Interviewer: The site offers a binder a patch of helices where greasy side chains lie among polar and charged ones. How does a nanobody cover the first kind while keeping the second satisfied? Our target is a LysR family transcriptional regulator from a Bacillota bacterium, possibly just one domain of it.

The target sequence is: MSLNLQEKNGCRLKMSQIEAFCTVIQTGSISEAARLCHITQPAVSMQVRDLEQYCQQRLLKRSNKGVTPTPAGLVVYEYCRKIMHLRQDLHLELKKFKQTP

The starting nanobody is: QVQLVESGGGLVQAGGSLRLACIASGRTSRINAMAWFRQAPGKEREFVAAIDVLVGLKYYGESVKGRFTISRDNAKNTVYLQMNRLKPEDTAVYFCAATGLVPYLVRGPESYDFWGQGTQVTVSS

Structure prediction before any mutation:
Amino acid sequence: MSLNLQEKNGCRLKMSQIEAFCTVIQTGSISEAARLCHITQPAVSMQVRDLEQYCQQRLLKRSNKGVTPTPAGLVVYEYCRKIMHLRQDLHLELKKFKQTP
Amino acid sequence: QVQLVESGGGLVQAGGSLRLACIASGRTSRINAMAWFRQAPGKEREFVAAIDVLVGLKYYGESVKGRFTISRDNAKNTVYLQMNRLKPEDTAVYFCAATGLVPYLVRGPESYDFWGQGTQVTVSS
């Protein structure tokens, strides 16, 4: 029995995967996300695929509206946004140590 | 491309309430986040609240958490800030902000492409 959700998969969750995935959802386009993330389209696809392997879920689907999240993709997007928010909170908290005396 | 107009500011006694509104116009179909910031005289612009349009996640600054509520109407072009239990420290110009591409730094003013002109909120003691 796995000790955690990702133990059997061996995948590591990376911030780059979270960033690429969220950008794809917000733009609806892998090519636009690649441009914004300053990486290639195959690299964006690989980041998303690695995140899907980590989650053991398909997160994106093709539709007449472009690339959109699956139901699992919406859940993962919500938590990815929370993670990015916490990262920003950390950076803001650390600023007060750089401004001492 | 996107224009934001705030309303609802004014003078209120400490402990009172105000509701701000921000109406977005122009190319609003591409707005993915909307936020409120405030700036008191002599201070830097402070994050107040934000809403992620796609999943409805709401974010609050620590100084306003529990007292302020951000919300959005069904049209998704208007965002509100309900401000309860107001304190003199809440006195500031409140700005509405929006962005078409939401970066991971939702609390940072640099993450927002469009800004309103601001509305004054004054809380007297």

Designer: Every structure and outcome here is computed, with no measurement behind it. Numbering runs sequentially along each chain, not by an antibody scheme. Initially, the nanobody's CDR2 loop lies against the target's helical stretch from Leu74 to His85, while CDR3 reaches from target Gln26 and Leu36 across to Leu92.

Interviewer: What happens with Leu57Ile, Tyr59Phe and Gly108Phe together?

Designer: The predicted effect is negative. In the starting design, CDR2's Leu57 rests against target Glu78 and Lys82, Tyr59 meets target His85, and CDR3's Gly108 only grazes target Gln88. The mutant cannot be placed confidently, so altered branching, a missing hydroxyl and added bulk all remain suspects.

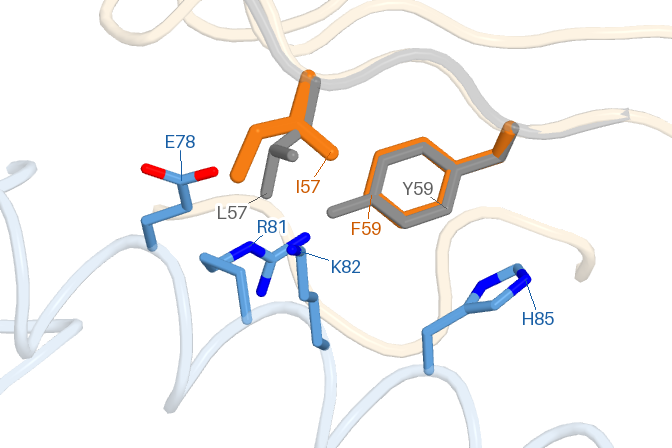
Tyr59Phe and Leu57Ile are overlaid on the earlier pose near target Glu78, Arg81, Lys82 and His85, with old side chains gray, new ones orange and target residues blue. Only one of the repeated predictions is pictured each time, with dashes for its possible hydrogen bonds; the text follows the consensus of the predictions, so the two can differ.

Interviewer: And Asp52Asn, Leu54Val and Gly108Arg?

Designer: This mutant ranks far lower. In CDR2, Asp52 hydrogen-bonds to target Tyr77 and forms a salt bridge with Arg81, while Leu54 covers target Leu74 and Tyr77. Asparagine lacks the charge for that bridge, a plausible cost, but with three changes and no reliable pose the cause is uncertain.

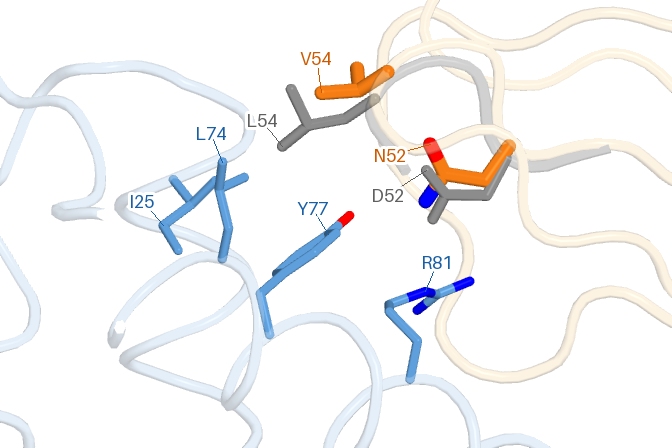
Leu54Val and Asp52Asn are superimposed on the earlier pose beside target Ile25, Leu74, Tyr77 and Arg81.

Interviewer: How about Tyr59Ala, Val106Gln and Arg107Val?

Designer: They are expected to reduce affinity. All three original side chains touch target His85. Val106 and Arg107, in CDR3, also make backbone hydrogen bonds to target Gln88, and the arginine pairs with target Asp89. Disturbing so much around one histidine may be the trouble, though no dependable pose emerges.

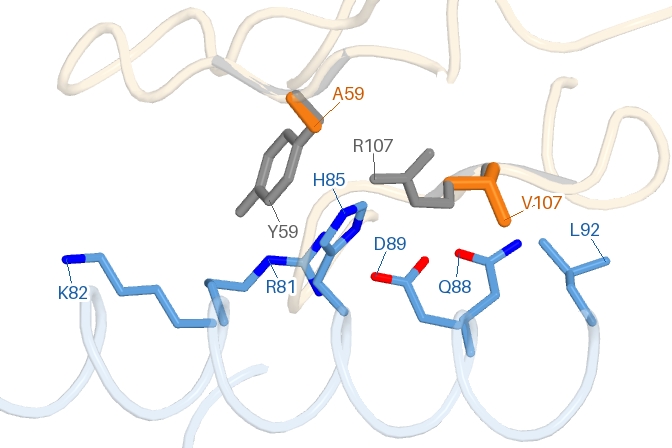
Arg107Val and Tyr59Ala appear on the earlier pose, with target residues including His85, Gln88 and Asp89.

Interviewer: What do Tyr104Glu and Arg107Asn do?

Designer: The pair is predicted to be neutral. In CDR3, Tyr104 lies against target Glu19 and Met84, whereas glutamate forms a salt bridge with target Arg87. Asn107 retains none of the arginine's contacts, and binder Val102 picks up target Arg81. Gains may offset losses, or Arg107 may matter less than its contacts suggest. The starting nanobody remains the working design.

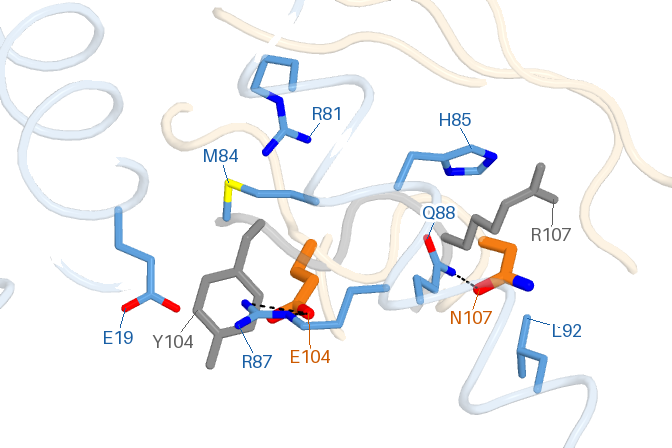
Tyr104Glu and Arg107Asn are shown with target residues including Glu19, Met84, His85 and Arg87.

Interviewer: And Leu105Asn alone?

Designer: It ranks about the same and is not kept. CDR3's Leu105 leans on target Gln88, but asparagine finds no stable partner, and binder Arg107 lets go of Gln88 too. That glutamine seems to contribute little in this pose.

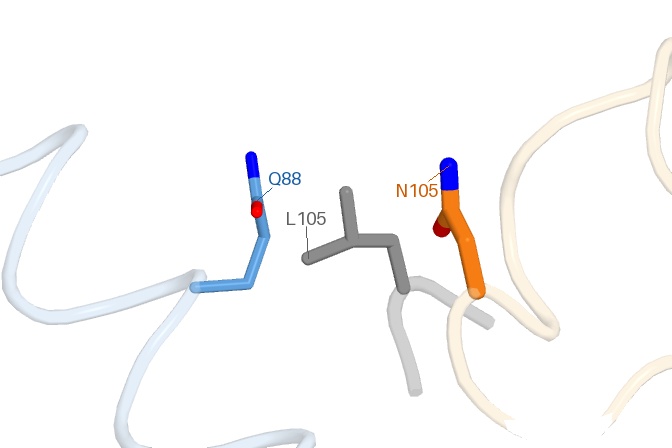
Leu105Asn is shown beside target Gln88.

Interviewer: What about Leu57His with Arg107Lys?

Designer: The combination is predicted to be deleterious. Histidine puts a polar ring where leucine meets target Glu78 and Lys82. Lysine keeps the charge that pairs with target Asp89 but offers fewer hydrogen-bonding options than arginine. The mutant's placement is too uncertain to tell which matters.

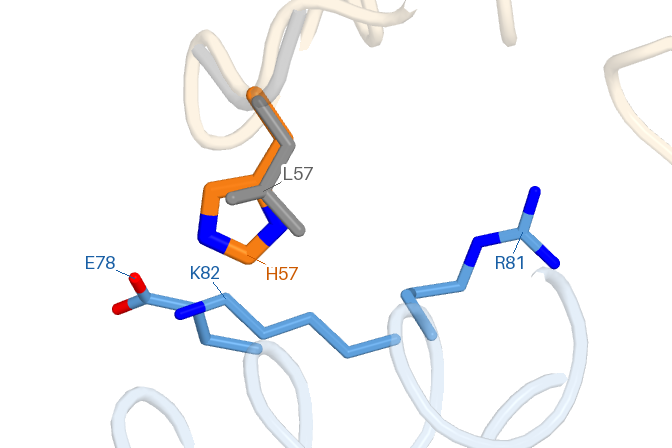
Leu57His is overlaid on the earlier pose near target Glu78, Arg81 and Lys82.

Interviewer: Does Asn32Phe, in CDR1, change anything?

Designer: The predicted effect is neutral, so it is left behind. Asparagine brushes target Gln26, and phenylalanine merely brushes Gln26 and Thr27. The pose does shift: binder Leu54 leaves target Leu74 and Tyr77, Leu57 trades target Lys82 for Tyr77, and Tyr104 gains target Gln26 and a backbone hydrogen bond to Arg81.

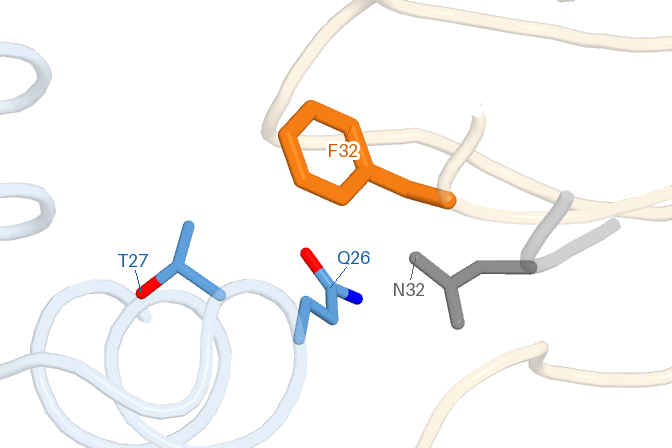
Asn32Phe is shown near target Gln26 and Thr27.

Interviewer: What comes of Asp52Glu and Tyr104Phe?

Designer: They are expected to enhance affinity, and this mutant becomes the working design. Glu52 preserves the hydrogen bond to target Tyr77 and the salt bridge with Arg81, and its longer chain now also lies against Tyr77. Phe104 exchanges target Glu19 and Met84 for Gln26, with a backbone hydrogen bond to Arg81.

The pose moves as well. Binder Leu54 leaves target Leu74 and Tyr77, Leu57 swaps target Lys82 for Tyr77 and Arg81, and Tyr59 hydrogen-bonds to Arg81. Asn32Phe gives a similar shift without benefit, so the fuller enclosure of target Arg81 and Tyr77 may be what counts. Neither substitution can claim the credit alone.

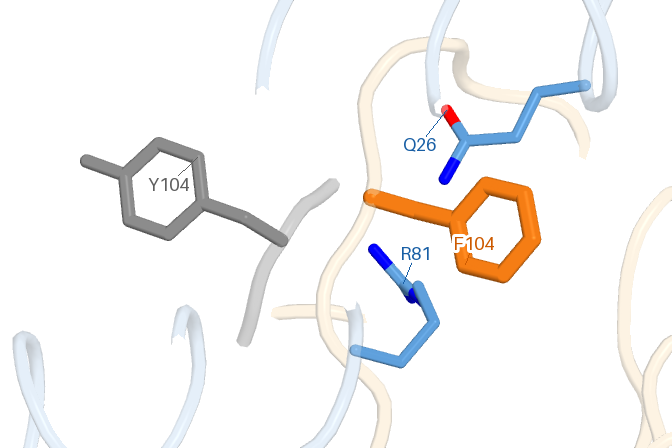
Tyr104Phe is shown with target Gln26 and Arg81, the old binder laid onto the new pose.

Interviewer: How do Leu105Asn, Arg107Ser and Ser111Asp fare?

Designer: The mutant ranks lower. Leu105 now spans target Met84, His85 and Gln88, and asparagine keeps only Gln88. Ser107 gives up target His85 and the Asp89 salt bridge, while CDR3 position 111 has no lasting contact either way. Binder Val106 gains contact with His85, but Phe104 loses target Gln26. Leu105Asn is neutral in the starting design, so either leucine matters more in this pose or the other substitutions carry the cost.

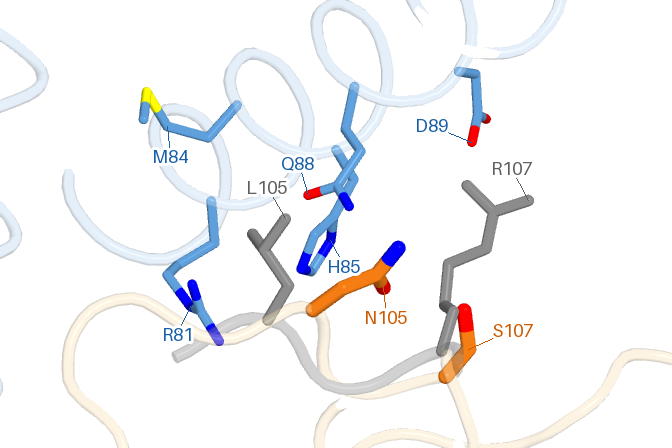
Leu105Asn and Arg107Ser are shown with target Arg81, Met84, His85, Gln88 and Asp89.

Interviewer: And Tyr59Ser by itself?

Designer: The predicted effect is strongly negative, with no trustworthy pose. Tyr59 hydrogen-bonds to target Arg81 and lies against both Arg81 and His85. Serine has a hydroxyl too, but presumably lacks the reach and the ring surface. The earlier phenylalanine and alanine mutants are consistent with a need for tyrosine, although they carry other changes.

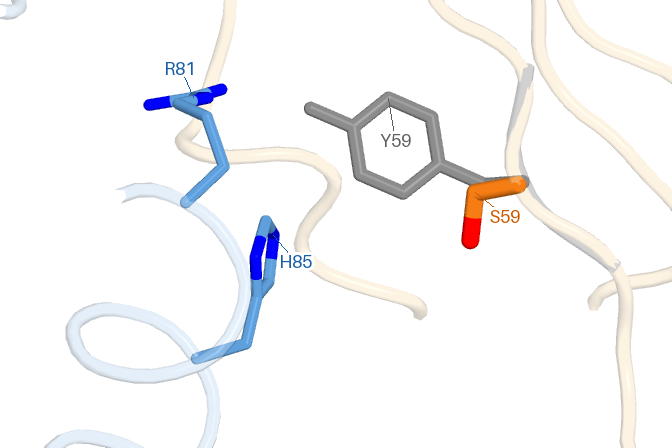
Tyr59Ser is superimposed on the earlier pose beside target Arg81 and His85.

Interviewer: What does Leu54Lys do?

Designer: It is predicted to be beneficial and joins the working design. Since the pose shift, Leu54 only skims target Ile25, Gln26 and Gly28. Lysine settles against Gln26. Its long, flexible chain probably suits this polar edge, offering carbon surface while its charge can stay in water. No new salt bridge appears.

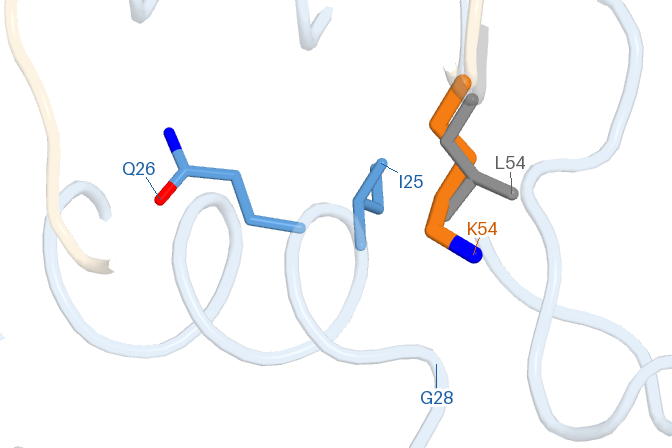
Leu54Lys is shown near target Ile25, Gln26 and Gly28.

Interviewer: What about Leu57Glu and Phe104Tyr?

Designer: Together they rank much lower, and the binder's position becomes uncertain. Leu57 sits against target Tyr77, Glu78 and Arg81, so a glutamate there might be repelled by Glu78. Position 104 regains its hydroxyl where phenylalanine meets target Gln26. The starting design accommodates that tyrosine, which makes me suspect position 57, but the two are not separated.

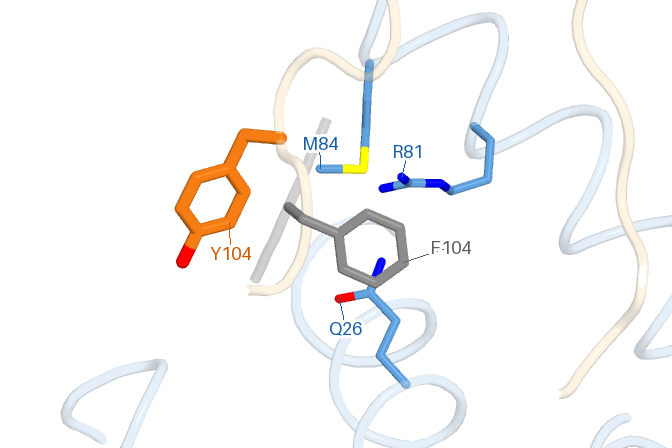
Phe104Tyr is overlaid on the earlier pose near target Gln26, Arg81 and Met84.

Interviewer: And Leu57Lys, Pro103Leu and Val106Ser?

Designer: They are expected to reduce affinity sharply, again without a credible pose. Lysine brings positive charge near target Arg81. CDR3's Pro103 hardly reaches target Thr23 and Gln26 but may hold the loop's shape, and serine removes the nonpolar surface Val106 sets against target His85. Every mutant replacing Leu57 ranks lower, hinting that its shape and neutrality both matter, though it never changes alone.

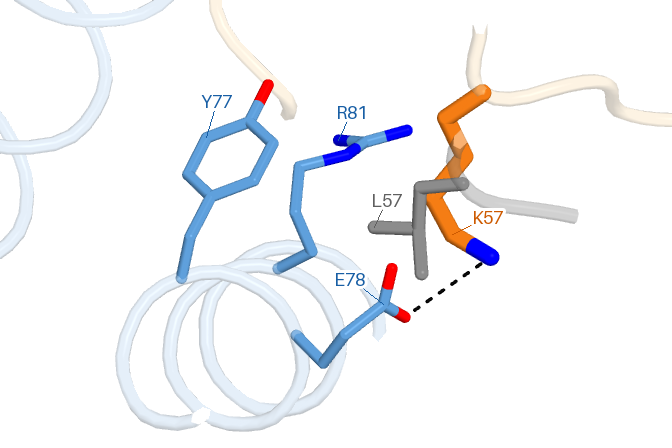
Leu57Lys is shown with target Tyr77, Glu78 and Arg81.

Interviewer: How does Val106Ile turn out?

Designer: The predicted effect is negative. Like valine, isoleucine touches target His85 and hydrogen-bonds to it through the backbone. Binder Leu105, however, loses His85, while Val102 gains target Gln26. The extra carbon may nudge the loop, but the contacts explain the decline only weakly.

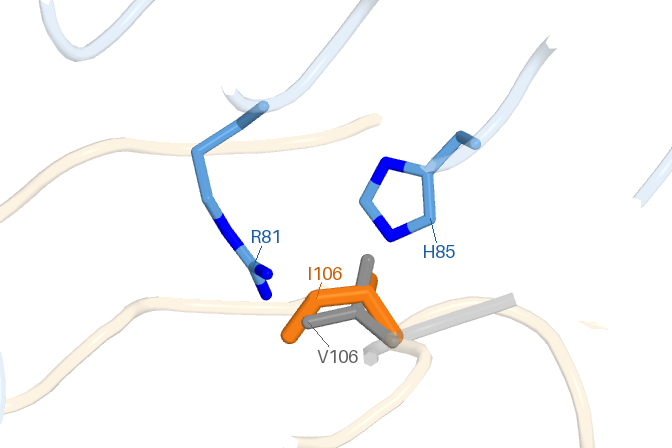
Val106Ile is shown beside target Arg81 and His85.

Interviewer: What happens with Gly100Arg, Leu101Val and Val102Ile, all in CDR3?

Designer: This mutant ranks higher, and all three pass into the working design. Val102 touches only target Leu36, whereas isoleucine reaches Gln26 and Thr27 as well, apparently filling the space between them. Positions 100 and 101 make no persistent target contact before or after. Ile102 is the visible explanation, but its neighbours could help by shaping the loop.

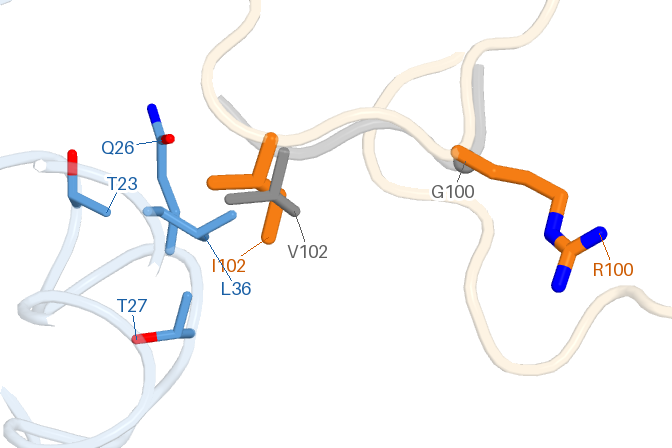
Val102Ile and Gly100Arg are shown with target Thr23, Gln26, Thr27 and Leu36.

Interviewer: And Phe104Val?

Designer: It is predicted to be deleterious. Valine keeps the backbone hydrogen bond to target Arg81 but loses the ring's contact with Gln26. Binder Leu105 also slips off target Met84, and a new hydrogen bond from Arg107 to the backbone of target His85 does not compensate. Glutamate is tolerated here in the starting pose, alongside Arg107Asn, so the preference for a ring may belong to the shifted pose.

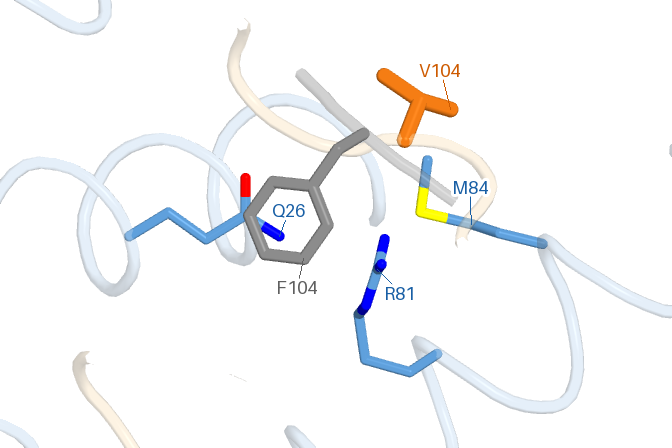
Phe104Val is shown near target Gln26, Arg81 and Met84.

Interviewer: Which design comes out best overall?

Designer: The one carrying Asp52Glu, Leu54Lys, Gly100Arg, Leu101Val, Val102Ile and Tyr104Phe. It ranks far higher than the start, although its predicted interface is only moderately confident.

Its sequence is: QVQLVESGGGLVQAGGSLRLACIASGRTSRINAMAWFRQAPGKEREFVAAIEVKVGLKYYGESVKGRFTISRDNAKNTVYLQMNRLKPEDTAVYFCAATRVIPFLVRGPESYDFWGQGTQVTVSS

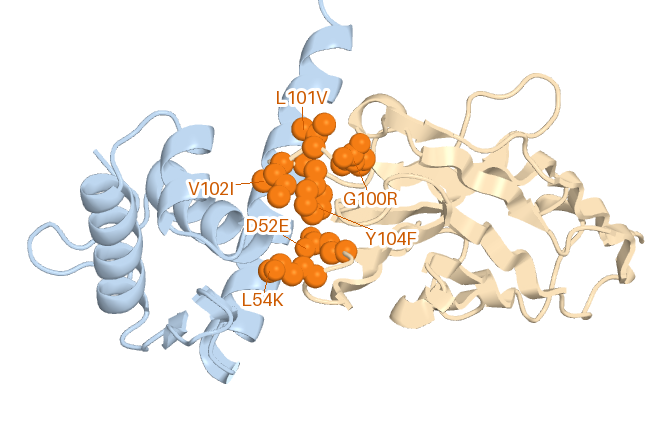
The whole final complex is shown with the target pale blue, the binder pale orange and side chains differing from the start as orange spheres.

Interviewer: So what does this target want from a binder?

Designer: The predictions favor surrounding target Arg81 and neighbouring Tyr77. The binder does that with an acidic Glu52, nonpolar Val55 and Leu57, the hydroxyl of Tyr59 and the backbone of Phe104. Around target Gln26, they favor side chains with enough reach: Lys54, the Phe104 ring, and Ile102, which also covers target Thr27 and Leu36. Target His85 is enclosed by binder Tyr59, Leu105, Val106 and Arg107, though the arginine's initial salt bridge is absent from the final model.

The clearest things to avoid in the binder are shrinking Tyr59 or Phe104 and enlarging Val106. Combined substitutions also caution, less directly, against replacing Leu57, especially with a charged residue, and against removing the negative charge at position 52.